# Notebook: fitting an antibody Fv to a cupin barrel

The target was a cupin 2 conserved barrel domain protein from the bacterium Conexibacter; cupins are a large protein family named for their barrel-shaped fold. The sequence used may be one domain of the full protein.

Target sequence: MQVAQRSGVLITQGLPVFEEVAGHHEPAPFFVTPETVPGAPFSIAVVDAARLLGAPHADLHVHDDHDEIYLVATPGLRFAVETEDDMIELESPASISIPAGVKHRLICHEVQTDTCPFLGILLEKGTLPV

The binder was an antibody Fv, a VH domain paired with a VL domain. Residues are numbered sequentially along each chain.

Starting design: VH: QVQLVESGGGVVQPGRSLRLSCAASGFTISKYNMHWVRQTPDRGLEWVAIIAQPDYNKFYADSVKGRFTISRDNYKNTLYLQMNSLRAEDTAVYFCAREDKELKFYPAFAYWGQGTLVTVSS VL: DIQMTQSPSTLSASVGDRVTITCRASQSVRKYLAWYQQKPGKAPKLLIYKASTLYTGVPSRFSGSGSGTEFTLTISGLQPDDFVTYYCLQSNSGFTFGQGTKVEIK

The site combined a short helical stretch (A50, R51), the loop after it (L53 to L60) and neighboring strands. It offered three kinds of surface: a mostly greasy patch around F79, A80, M87 and I107; charged residues, with E82 and E89 acidic and R51 and R105 basic; and a compact loop surface at G54, A55 and P56.

In the starting model, VH covered the helix and loop with CDR-H2 and the greasy patch with CDR-H3. VL reached L60, E82 and R105 through CDR-L1 and CDR-L3. Every effect reported below rests on how a structure prediction model scored the interface; the structures are computed too, and nothing was measured.

Each round started from the current lead, which was replaced only when a variant was predicted to be better.

## Round 1: VH Y106W with VL N92W

Two substitutions went in together. VH Y106, in CDR-H3, made only slight contact with target M87. VL N92, in CDR-L3, held target R105 through hydrogen bonds from both its backbone and its side chain. Tryptophan replaced both.

VH Y106W with VL N92W — predicted call: far worse. The starting design remained the current lead.

Neither tryptophan was placed with confidence, so no new contacts could be read. Bulk in place of a small polar side chain at VL 92 may have contributed, but this pair could not divide the blame.

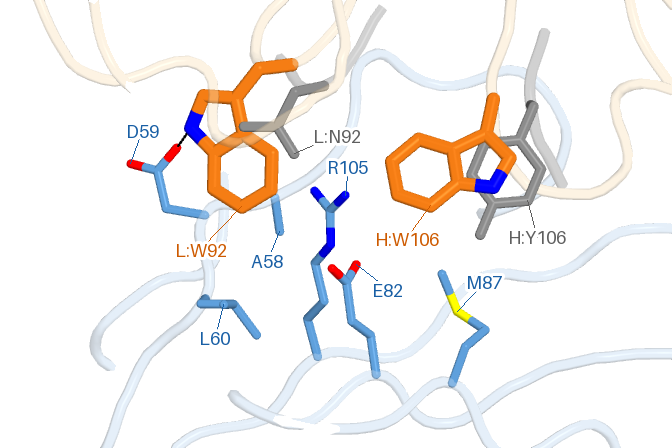
*VH Y106W and VL N92W near target residues D59, E82, M87 and R105, with the old side chains gray, the new ones orange and the target's residues blue. Each close-up shows one of several predicted models, with close polar atoms joined by dashes; the text counts only contacts that most of the models share.*

## Round 2: VL N92W

This round tested VL N92W alone. The asparagine again stood at R105 with its backbone and side-chain hydrogen bonds.

Binding-wise, the VL N92W variant was predicted to be severely impaired, and the lead was unchanged.

The new side chain again had no reliable position. The substitution was enough by itself for a large predicted loss, though what VH Y106W had added in the previous round stayed unknown. A likely reason is that tryptophan is much larger than asparagine and lacks its amide group.

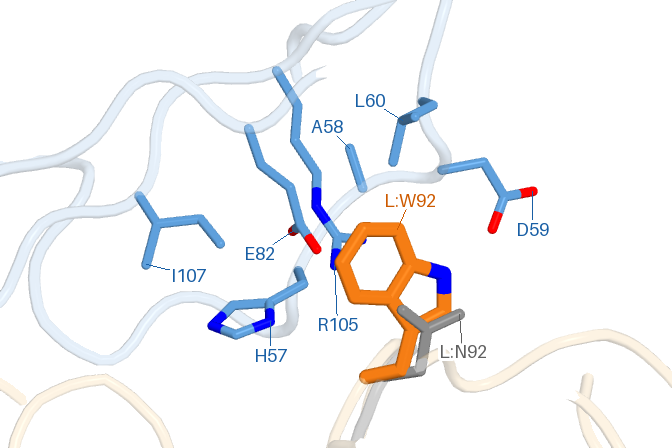
*VL N92W, laid onto the earlier design's pose, near target residues H57, D59, E82 and R105.*

## Round 3: VH F105S

VH F105, in CDR-H3, sat on the greasy patch. It packed against F79, A80, M87, I107 and C108, and also against E89 and H109. Serine is small and polar.

VH F105S yielded a binder that, compared to the current lead, was predicted to grip the target far less firmly. The lead stayed in place.

The serine could not be placed confidently. The probable cause is simple: a small polar side chain cannot replace the broad hydrophobic surface of phenylalanine.

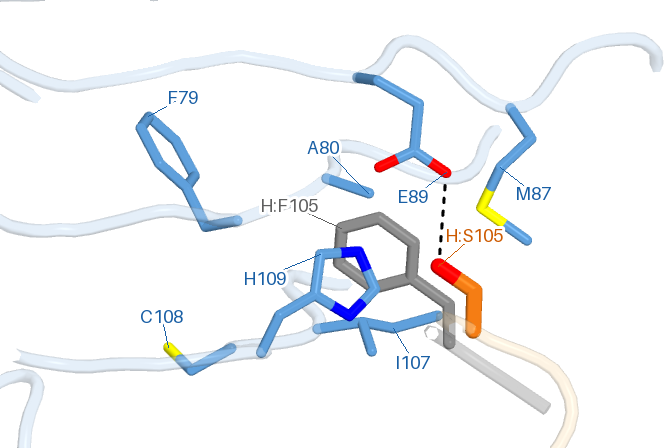
*VH F105S near target residues F79, A80, M87, E89, I107, C108 and H109.*

## Round 4: VL S91D with VL G94L

Both substitutions fell in CDR-L3. VL S91 lightly touched target H57, and VL G94 lightly touched P56 and H57. Aspartate brought a negative charge to the first position, and leucine brought bulk to the second.

The binder carrying VL S91D and VL G94L was predicted to underperform the current lead by a wide margin, so it was set aside.

Neither new side chain had a dependable position. Added charge and added bulk are both plausible culprits, but the slight original contacts do not explain so large a drop, and the two were never separated.

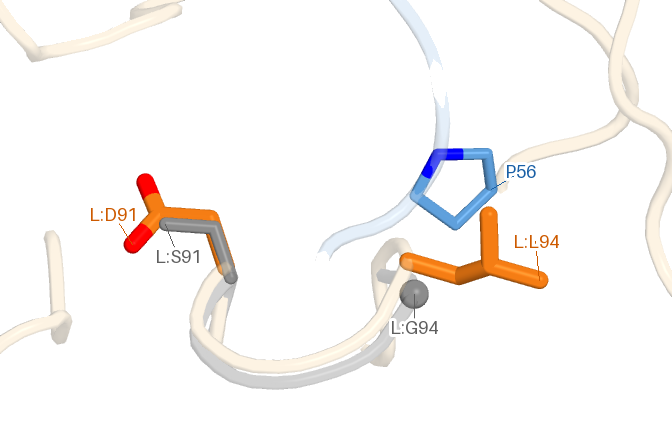
*VL S91D and VL G94L, laid onto the earlier design's pose, near target residue P56.*

## Round 5: VH K104R with VH F105M

Two neighbors in CDR-H3 changed. VH K104 formed a salt bridge with target E89, packed against H109 and made a backbone hydrogen bond to H109. VH F105 filled the greasy patch as before. Arginine kept the positive charge at 104, and methionine kept a hydrophobic side chain at 105.

For the VH K104R with VH F105M variant, the predicted binding affinity declined sharply. The lead carried on unaltered.

Neither replacement was confidently positioned. Methionine is hydrophobic but not aromatic, which may have mattered on this patch. Still, the pair did not show which substitution did the damage.

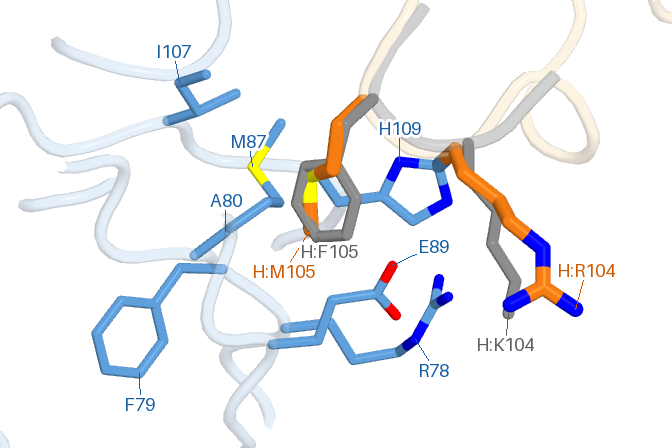
*VH K104R and VH F105M near target residues F79, M87, E89, I107 and H109.*

## Round 6: VL N92D

VL N92 was tested again, this time with aspartate, which is close to asparagine in size but negatively charged. The original residue still held R105 through its backbone and side chain.

annotation // VL N92D // predicted: probably a worse binder. The lead did not change.

The modelled loss was plain, but not as large as with tryptophan. The aspartate had no confident position. A negative charge near the positive R105 might have been expected to help, so the contacts offer no clear explanation.

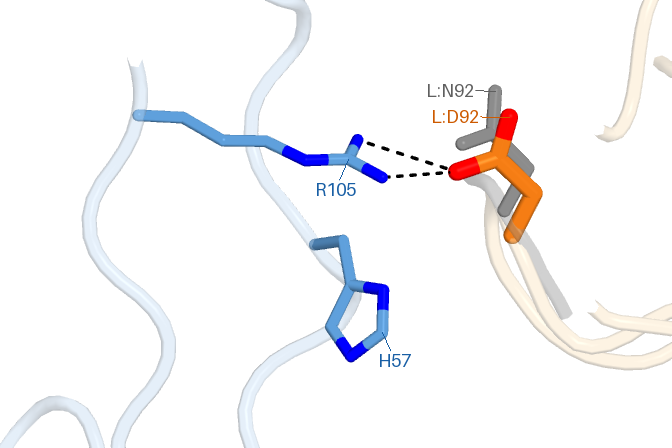
*VL N92D near target residues H57 and R105.*

## Round 7: VH N57M

VH N57, in CDR-H2, used its side chain to hydrogen-bond to the backbone of target A50 and to R51, and it also packed against R51. Methionine is longer and nonpolar.

VH N57M — predicted call: worse. The starting design was still the lead.

The methionine was not reliably placed. The likeliest reason for the loss is that its side chain cannot supply the amide's hydrogen bonds.

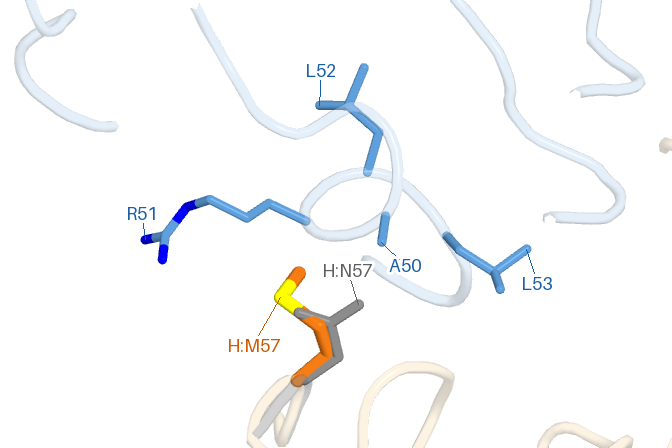
*VH N57M near target residues A50, R51, L52 and L53.*

## Round 8: VH F59W with VL S93A

One substitution was made in each chain. VH F59, in CDR-H2, packed against target G54, A55 and P56. VL S93, in CDR-L3, only grazed H57 and D59. Tryptophan enlarged the first side chain, and alanine removed the hydroxyl from the second.

Binding-wise, the VH F59W with VL S93A variant was predicted to be improved. It became the current lead, and both substitutions were carried forward.

VH W59 kept its predecessor's contacts and extended to L52 and L53, while VL A93 packed against D59. Elsewhere in VL, Q27 and N92 gained hydrogen bonds to D59, and R30 packed against E84. The larger aromatic surface of tryptophan probably suited the loop, but the gain belongs to the pair because neither substitution was tested alone.

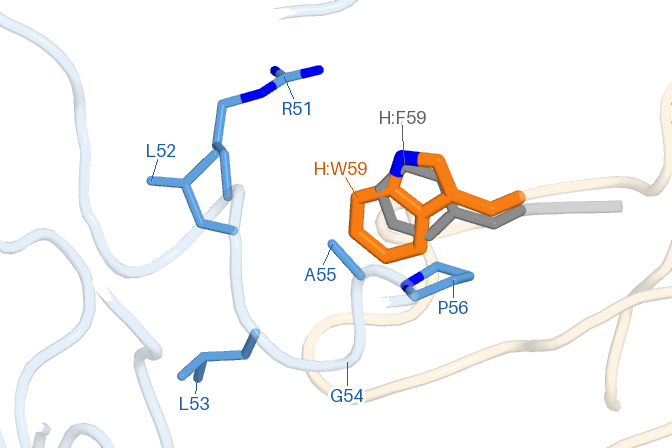
*VH F59W near target residues L52, L53, G54, A55 and P56.*

## Round 9: VL N92W

The tryptophan at VL 92 was tried again in the new lead. Here the N92 side chain hydrogen-bonded to both D59 and R105, and its backbone still bonded to R105.

VL N92W yielded a binder that, compared to the current lead, was predicted to grip the target far less firmly. The round 8 design stayed in front.

Once more the tryptophan lacked a trustworthy position. The same inference holds in this background: a large aromatic side chain is a poor substitute for a compact amide between D59 and R105.

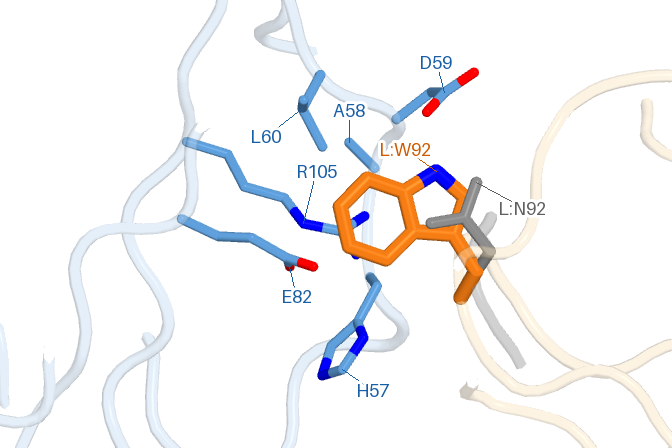
*VL N92W, laid onto the earlier design's pose, near target residues D59, E82 and R105.*

## Round 10: VH A52W

VH A52, in CDR-H2, made light contact with target L53 and G54. Tryptophan was a large increase in size.

The binder carrying VH A52W was predicted to underperform the current lead by a wide margin. The lead kept its alanine.

This time the new side chain was resolved. VH W52 packed against R51, L53, G54 and A55 and hydrogen-bonded to the backbone of A50. In exchange, VH W59 lost its packing on G54 and A55. The new tryptophan probably crowded the existing one, although that exchange may not account for the whole drop.

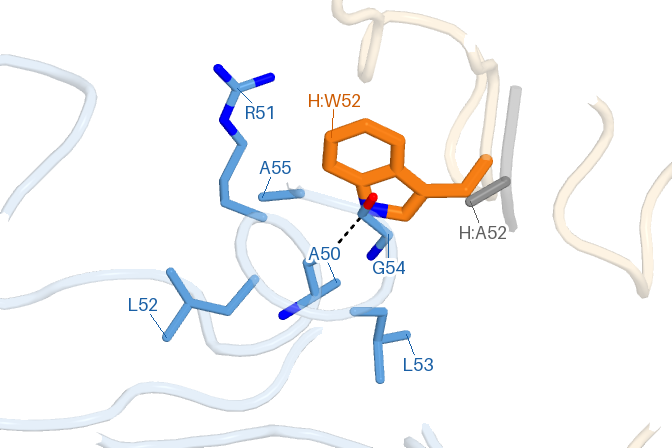
*VH A52W near target residues A50, R51, L53, G54 and A55.*

## Round 11: VH W59L with VH F105L

Leucine replaced two aromatic residues together. VH W59 covered L52 through P56 on the target loop. VH F105 packed against F79, A80, M87, E89, I107 and H109.

For the VH W59L with VH F105L variant, the predicted binding affinity fell steeply, and the lead was retained.

Neither leucine was placed with confidence. Leucine is hydrophobic but smaller than tryptophan and not aromatic, so lost aromatic surface is a reasonable suspicion. How the damage was shared between the two positions remained unresolved.

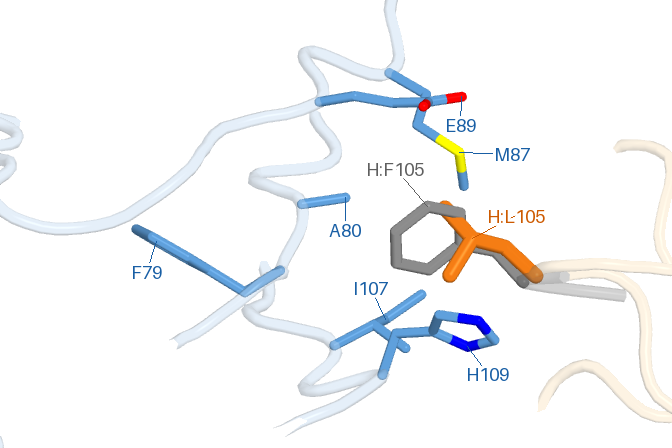
*VH F105L, laid onto the earlier design's pose, near target residues F79, A80, M87, E89, I107 and H109.*

## Round 12: VH P54I

VH P54, in CDR-H2, barely met target A50. Isoleucine offered a larger, flexible hydrophobic side chain.

annotation // VH P54I // predicted: probably a better binder. It became the current lead, so I54 joined W59 in VH and A93 in VL.

VH I54 packed against A50 and L53. VH Q53 also packed against L53, VH N57 gained a hydrogen bond to R51, and the backbone of VH F105 gained one to H57. The backbone of VL S91 lost its hydrogen bond to H57. The added hydrophobic contact is the likeliest source of the predicted gain.

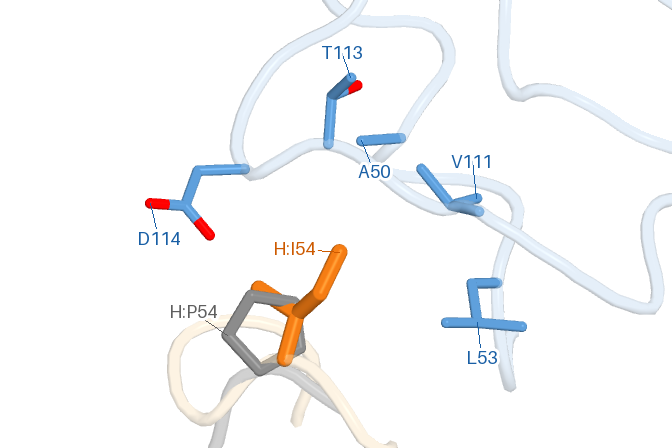
*VH P54I near target residues A50, L53, V111, T113 and D114.*

## Round 13: VH N57R

VH N57 now hydrogen-bonded through its side chain to the backbone of A50 and L53 and to R51, while also packing against R51. Arginine brought length and positive charge.

VH N57R — predicted call: far worse. The lead was not replaced.

VH R57 still packed against target R51, but this put two positive charges close together. VH I54 lost its packing on A50, and VH Y56 lost both its packing and its backbone hydrogen bond at R51. A new backbone hydrogen bond from VH K104 to H109 did not offset the predicted loss. Charge repulsion is a likely contributor.

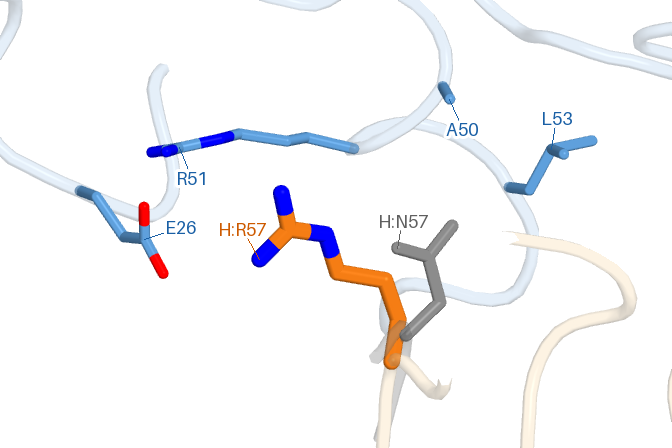
*VH N57R near target residues E26, A50, R51 and L53.*

## Round 14: VH Y56S

VH Y56, in CDR-H2, packed against target R51 and made a backbone hydrogen bond to it. Serine removed the aromatic ring.

Binding-wise, the VH Y56S variant was predicted to be essentially unchanged. The lead kept its tyrosine.

VH S56 retained the backbone hydrogen bond but not the packing. This suggests that the ring's contact with R51 contributed little to the predicted binding.

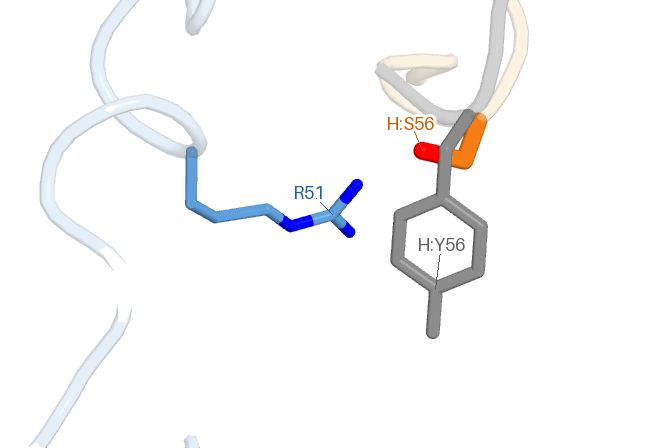
*VH Y56S near target residue R51.*

## Round 15: VL Y32G

VL Y32, in CDR-L1, packed against target H57 and E82 and hydrogen-bonded to E82. Glycine has no side chain to do either.

VL Y32G yielded a binder that, compared to the current lead, was predicted to grip the target far less firmly. It was not adopted.

Residue 32 no longer had a confident position. Losing the tyrosine's aromatic surface and its polar hydroxyl together probably explains much of the drop.

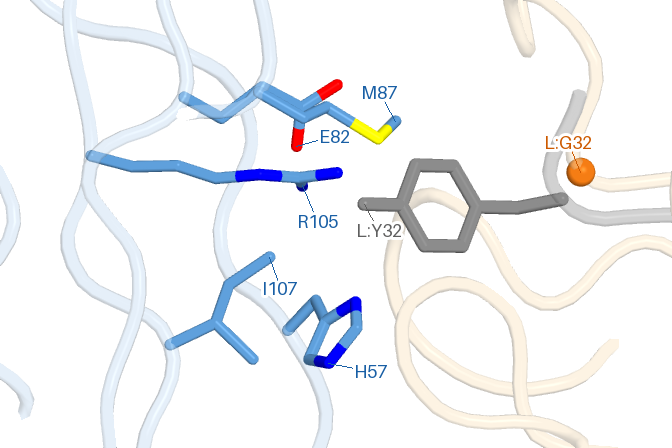
*VL Y32G near target residues H57, E82, M87, R105 and I107.*

## The resulting design

The round 12 design was the overall best. It carried VH P54I, VH F59W and VL S93A, and was predicted to be far better than the starting design. Confidence in its modelled interface was moderate.

Final design: VH: QVQLVESGGGVVQPGRSLRLSCAASGFTISKYNMHWVRQTPDRGLEWVAIIAQIDYNKWYADSVKGRFTISRDNYKNTLYLQMNSLRAEDTAVYFCAREDKELKFYPAFAYWGQGTLVTVSS VL: DIQMTQSPSTLSASVGDRVTITCRASQSVRKYLAWYQQKPGKAPKLLIYKASTLYTGVPSRFSGSGSGTEFTLTISGLQPDDFVTYYCLQSNAGFTFGQGTKVEIK

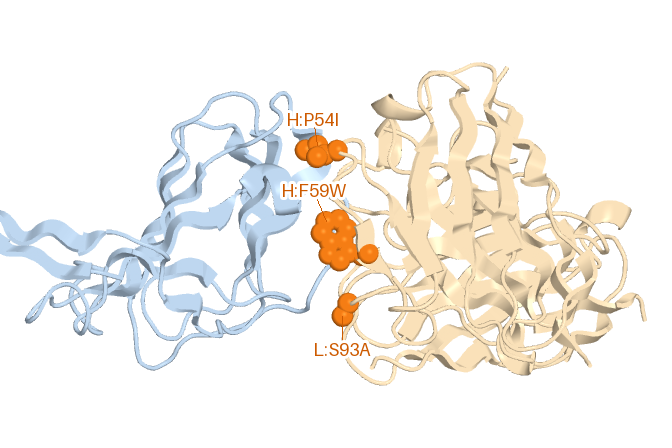
*The whole final complex, with the target pale blue, the binder pale orange and the side chains that differ from the start shown as orange spheres.*

## What this target wants from a binder

The predictions favor a large aromatic side chain at VH 105, over the greasy patch of F79, A80, M87 and I107. Serine failed there alone; methionine and leucine failed only in combination with other substitutions, so the case against them is weaker. Beside it, the lysine at VH 104 pairs its charge with E89, but arginine was never tested there by itself.

On the helix and loop, the predictions favor hydrophobic contact from CDR-H2. Isoleucine at VH 54 has the clearest support, since it was tested alone and reached A50 and L53. Tryptophan at VH 59 covers the loop well, though its benefit was never separated from that of VL S93A. VH 52 should stay small, because added bulk there disturbed W59. VH 57 favors asparagine: nonpolar methionine was predicted to be worse, and positively charged arginine, facing R51, much worse. VH 56 appears tolerant, at least of serine.

On the VL side, position 92 favors asparagine, which reaches D59 and R105; aspartate was predicted to weaken binding, and tryptophan to weaken it greatly. Position 32 favors tyrosine over glycine, for its contacts with H57 and E82. R30 was never varied, but its salt bridge with E82 is a sensible feature to keep. Charge at VL 91 and bulk at VL 94 are best approached with caution, since they were tested only together.

Overall, the predictions favor broad aromatic and hydrophobic cover over the greasy patch and loop, compact amides where hydrogen bonds are made, and charges placed opposite their partners. They argue against extra bulk in tight places and positive charge beside R51.